# Tuning a helical minibinder against a Knr4/Smi1-like domain

The starting design is a 92-residue minibinder that lays its second and third helices against a bacterial Knr4/Smi1-like domain-containing protein.

Target sequence: MIFDLITTSNILEKGDLESLDNYVFENGKGFPVSYKNFVKKYGYGLSCELFIIYIPMKEYGDSFFIRSKEIISTYQDVLDNEEELWFDLGLNVKHDKLKYLIPFSISENGDYLFWDISTENKNEYDIYITDFRGVAFTKVANNLYELFDKITSNKNFKKALHYNETNLPKLFKPLKQKTLTNKI

Starting binder: MLTEEEHFDVVEYFEEELEKIEEEVEESESISEEDKRELRRRAKALRHLIKEYKEAIKNHGDDDIVEKFPESVQDFLEEVQELLEEALEEAE

Helix 2 runs past target W86, Y112 and R67, the following loop meets target I52 and K173, and helix 3 rests on target E108, F132 and R133. Every structure and change in binding here is computed, not measured. Mutations are always in the binder, and each step is compared with the current lead.

## Helix 2 and its neighbours

Binder E52 forms a salt bridge with target R67, packs against I106 and hydrogen-bonds to Y112. What consequence does E52K have? Predicted binding becomes much weaker, and the binder has no reliable placement. The lysine probably trades attraction to R67 for repulsion.

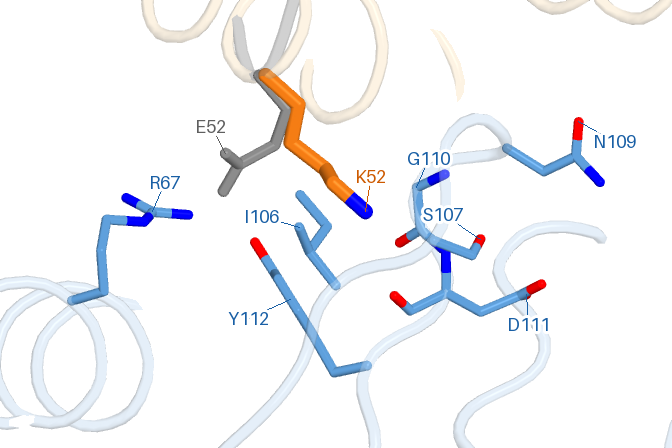
E52K overlaid on the earlier pose near target R67, I106 and Y112, with the old side chain gray, the new one orange and target residues blue. Here and below, any dashes link polar atoms that lie close in one sampled model; a bond that most other predictions lack is treated as absent in the text.

What happens with R41W+E52T+K68Q+F69L? Besides E52's contacts, this alters R41, against target W86, and K68 and F69, beside target E108. Binding probably deteriorates, and the modelled pose is uncertain. Losing E52's salt bridge is a plausible cause, though any of the four could contribute.

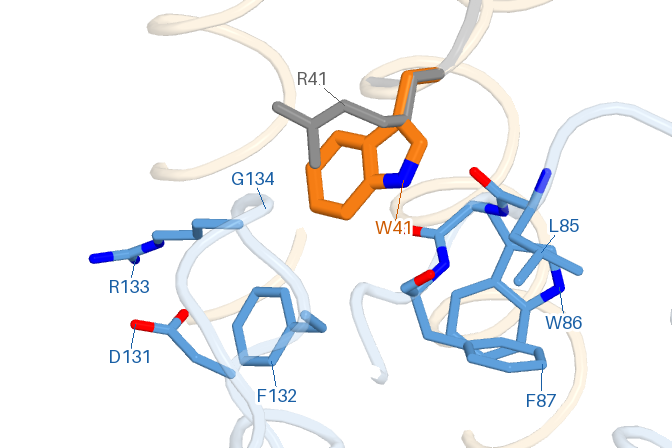
R41W overlaid on the earlier pose near target W86, F132 and R133.

Binder K51 grazes target T74, while K68 leans on target E108. Does K51E+K68R improve binding, or is it a liability? Neither: it is predicted to be about neutral. R68 adds a salt bridge to E108 and E51 makes no lasting contact, so the lead stays.

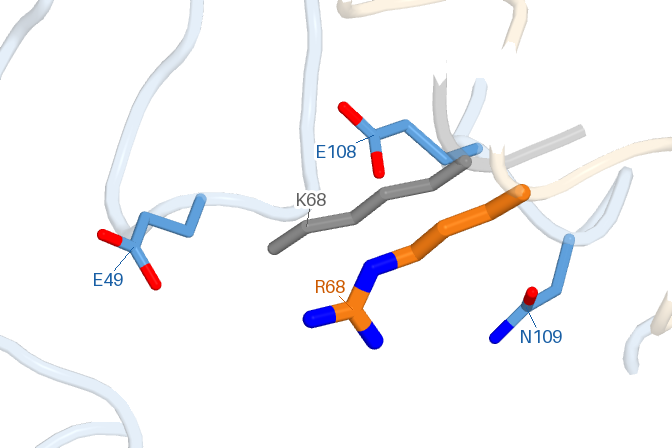
K68R beside target E49, E108 and N109.

Binder A45 just reaches target W86 and F132, and I65 sits against target I52. Is A45R+I65M worse than the current lead? No, it is predicted to be better, and it takes over. R45 packs against target W86 and R133 and hydrogen-bonds to their backbones, while M65 spreads across target L46, I52 and L175. Either longer side chain could be filling unused space.

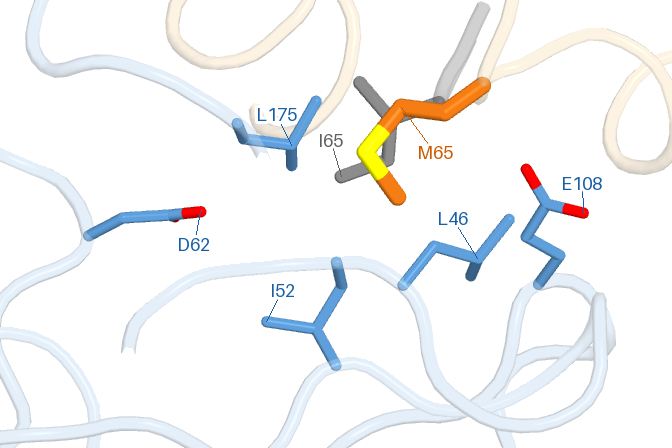
I65M among target L46, I52 and L175.

Binder E55 lies near another acid, target E70. Is E55K a help, a hindrance or neither? A help, by prediction, and it is carried forward. K55 forms a salt bridge with E70, which seems to outweigh having the positive target R67 nearby.

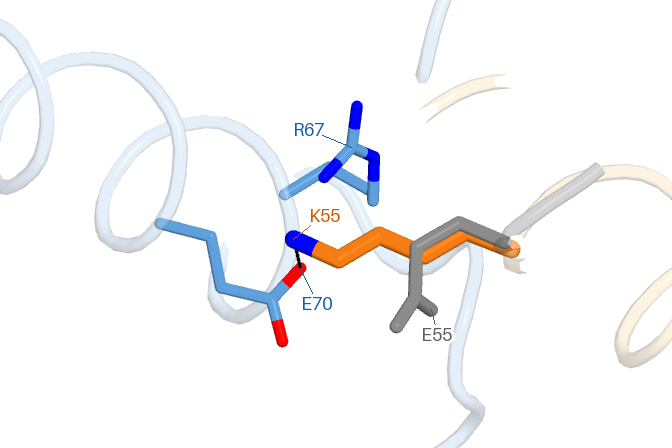
E55K with target R67 and E70.

## The ends of helix 2 and the loop

Binder K44 pairs with target E82 and lies against W86, while G61 brushes target K178. What does K44R+G61D do? Modelled binding becomes much weaker, with no dependable pose. Arginine keeps the charge, so suspicion falls on replacing a flexible loop glycine, but neither mutation is tested alone.

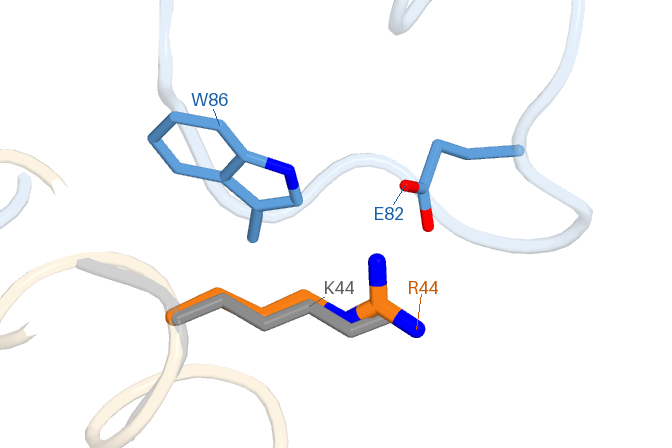
K44R overlaid on the earlier pose near target E82 and W86.

What happens with V11A+R45G+N59I+H60Y? V11 has no steady contact, R45 holds target W86, and N59 and H60 both hydrogen-bond to target D62. Binding probably deteriorates. Y60 keeps its bond and packs against target I52, but I59 loses its bond to D62 and G45 hardly reaches W86. Glycine may also destabilize the helix.

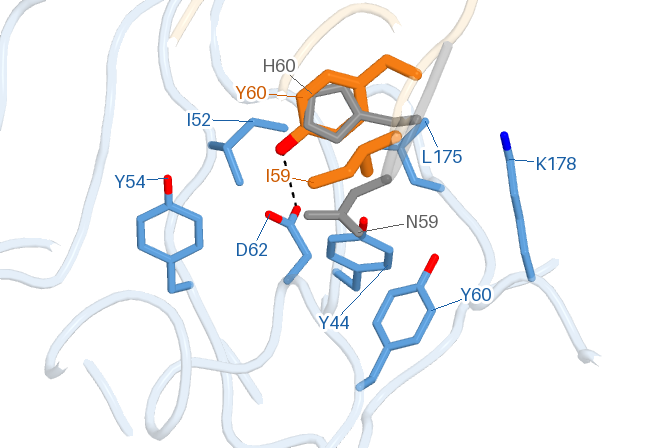
H60Y and N59I near target I52, D62, L175 and K178.

Binder K58 shares a backbone hydrogen bond with target K178. Does K58E improve binding, or is it a liability? It is a predicted liability. Although the charges now look complementary, E58 only skims K178 and the hydrogen bond disappears. Opposite charges probably help only when the geometry lets them meet.

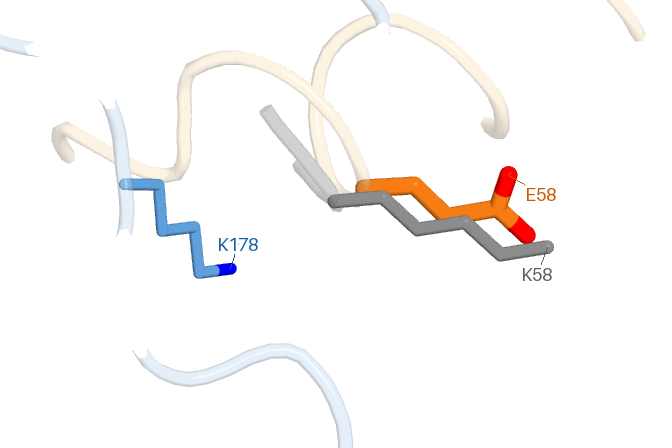
K58E beside target K178.

Binder E4 forms a salt bridge with target K178, and K68 hydrogen-bonds to target E49 and E108 through backbone atoms. Is E4Q+K68A worse than the current lead? Yes, its predicted binding is weaker. A68 still touches E108, but those bonds vanish, as do two backbone bonds to K178. Losing polar anchors at both sites may loosen the fit.

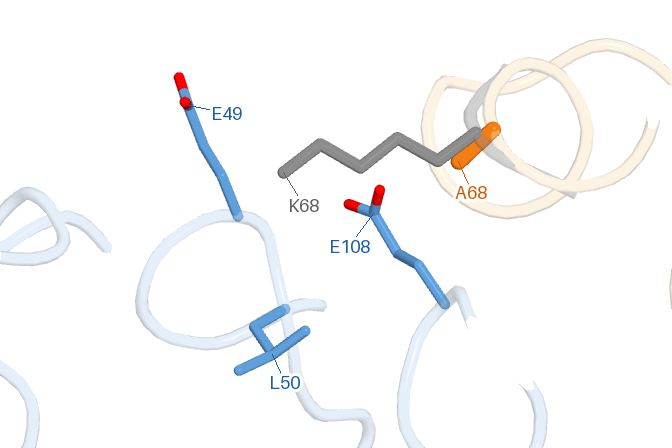
K68A near target E49, L50 and E108.

What is the verdict on K44E+E52G+V66I+F69W? K44 and E52 pair with target E82 and R67, while V66 and F69 contact target E108. It is a large predicted hindrance, leaving no trustworthy pose. Removing both salt bridges and facing E82 with another acid could explain it.

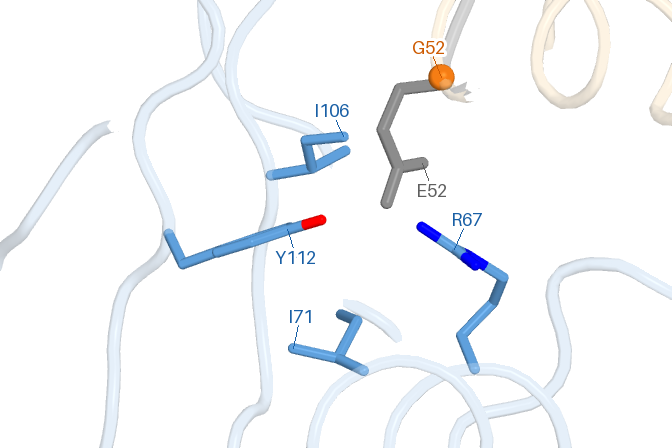
E52G overlaid on the earlier pose near target R67, I106 and Y112.

## The aromatic patch and the loop's footing

What consequence does K44L+L49F+N59R+M65A have? K44 contacts target E82 and W86, L49 grazes target G110, N59 bonds to target Y60 and D62, and M65 covers target L46, I52 and L175. Predicted binding becomes stronger, making this the current lead. F49 packs against target N109, G110 and F132, R59 forms a salt bridge with D62, and L44 stays on W86. A65 makes only light contact. The added aromatic packing may matter, but the four share the credit.

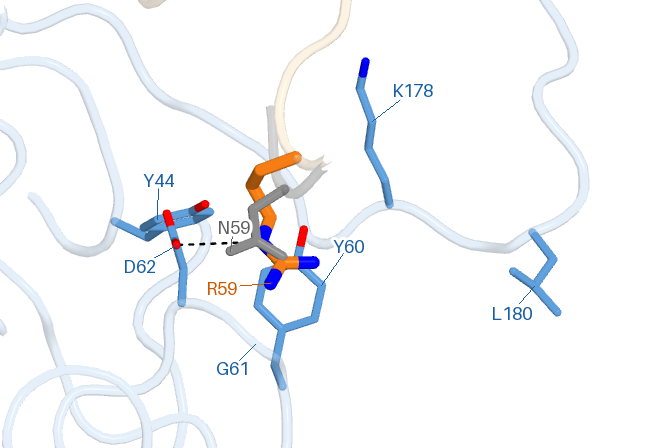
N59R near target Y60, G61 and D62.

Binder R45 grips target W86, H60 touches target I52, and D64 and E79 pair with target K173 and R133. What happens with R45Y+H60F+D64Q+E79Q? Binding probably deteriorates. The new rings find packing partners, Y45 around target F132 and F60 at I52 and L175. That apparently fails to repay two lost salt bridges and R45's hydrogen bond.

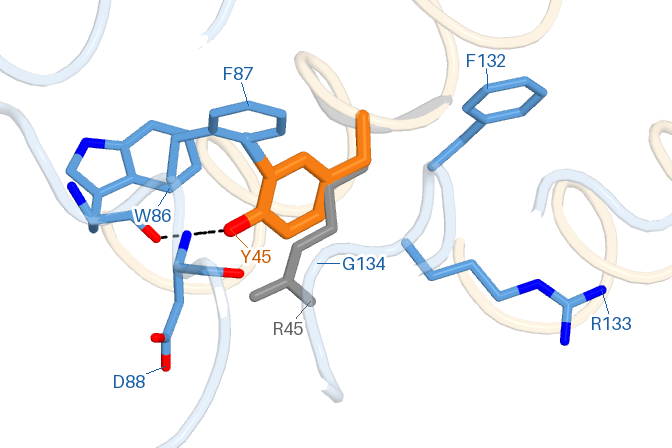
R45Y near target W86, F87, F132 and R133.

Binder A65 lightly touches target L46, I52, E108 and L175. Does A65I improve binding, or is it a liability? It is a major predicted liability, even though I65 packs against L46, I52 and L175. The contacts do not explain this. Isoleucine is the starting residue here, so perhaps its branched shape fits this version of the loop poorly.

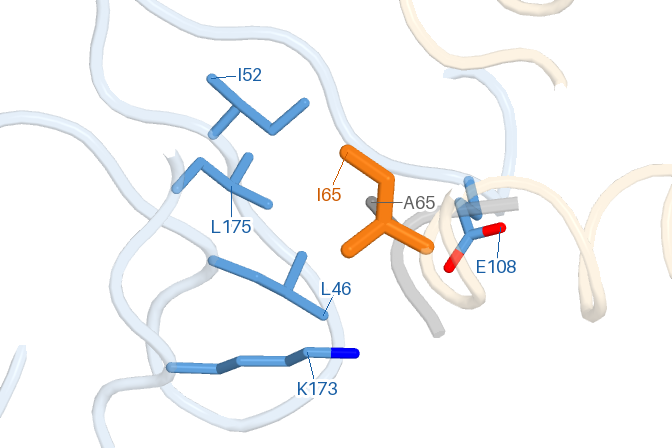
A65I among target L46, I52 and L175.

Binder L44 rests on target W86, and R59 pairs with target D62. Is L44R+R59N worse than the current lead? No, it is predicted to be about equivalent, and the lead stays. R44 bridges to target E82 while keeping W86, and N59 hydrogen-bonds to Y60 and D62. Both positions seem to have more than one workable option.

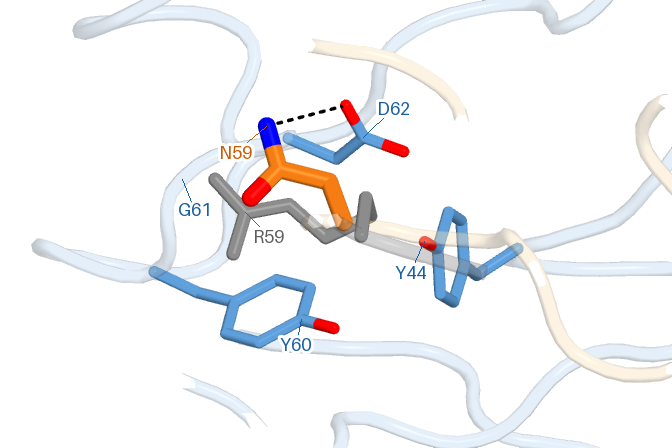
R59N beside target Y60, G61 and D62.

Binder R45, F49 and F76 all pack against target F132, and D63 pairs with target K173. Is R45L+F49Y+D63M+F76L a help, a hindrance or neither? A hindrance, by prediction. Y49 gains a hydrogen bond to the backbone of target G110, but packing around F132 thins and M63 loses the salt bridge. Those losses probably outweigh the new bond.

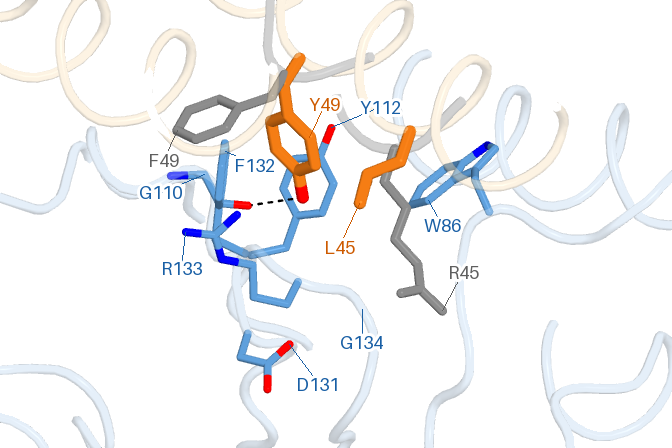
F49Y and R45L near target W86, G110 and F132.

What does H48R+R59T+H60V+A65V do? H48 nestles among target T74, W86, Y112 and F132, hydrogen-bonding to Y112. R59 pairs with target D62, and H60 and A65 lie by target I52. Predicted binding becomes much weaker, and no convincing pose emerges. Arginine may not fit H48's aromatic niche, and valine brings branching back to position 65, but the causes cannot be separated.

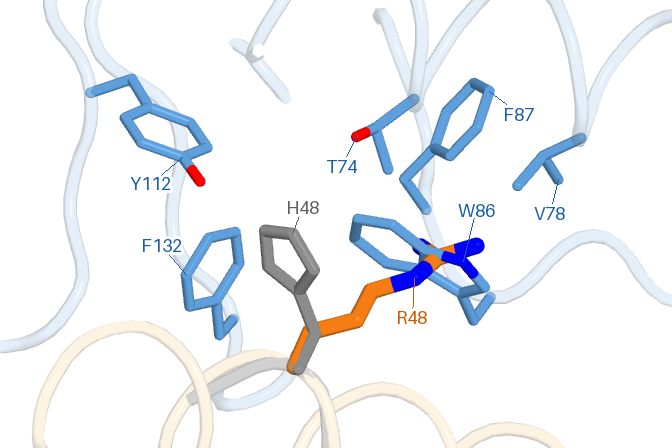
H48R overlaid on the earlier pose near target T74, W86, Y112 and F132.

## The whole interface

The best design carries K44L+A45R+L49F+E55K+N59R+I65A. It is predicted to bind far better than the start, with a confidently modelled interface.

Final binder: MLTEEEHFDVVEYFEEELEKIEEEVEESESISEEDKRELRRRALRLRHFIKEYKKAIKRHGDDDAVEKFPESVQDFLEEVQELLEEALEEAE

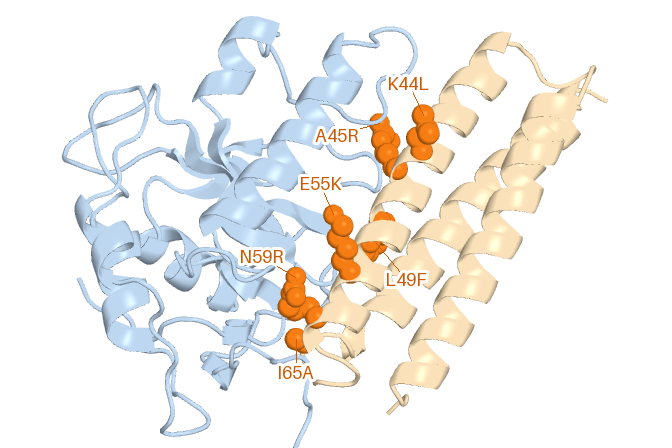
The final complex, with the target pale blue, the binder pale orange and side chains that differ from the start as orange spheres.

The predictions favor a binder whose helix 2 covers the aromatic patch of target W86, Y112 and F132. Binder H48 sits at its centre, supported by a long hydrogen-bond donor at 45 and phenylalanines at 49 and 76, though these are only tested alongside other mutations.

Single mutations give the clearest preferences: glutamate over lysine at binder 52, facing target R67, lysine over glutamate at 55 and 58, and alanine over isoleucine at 65. The favored design also keeps acids at 63 and 64 for target K173, an acid at 79 for target R133, and a base at 68 near target E49 and E108. Positions 44 and 59 appear more forgiving.

The predictions argue against removing E52, and more tentatively against replacing G61, H48 or R45, or trading salt bridges for extra hydrophobic packing.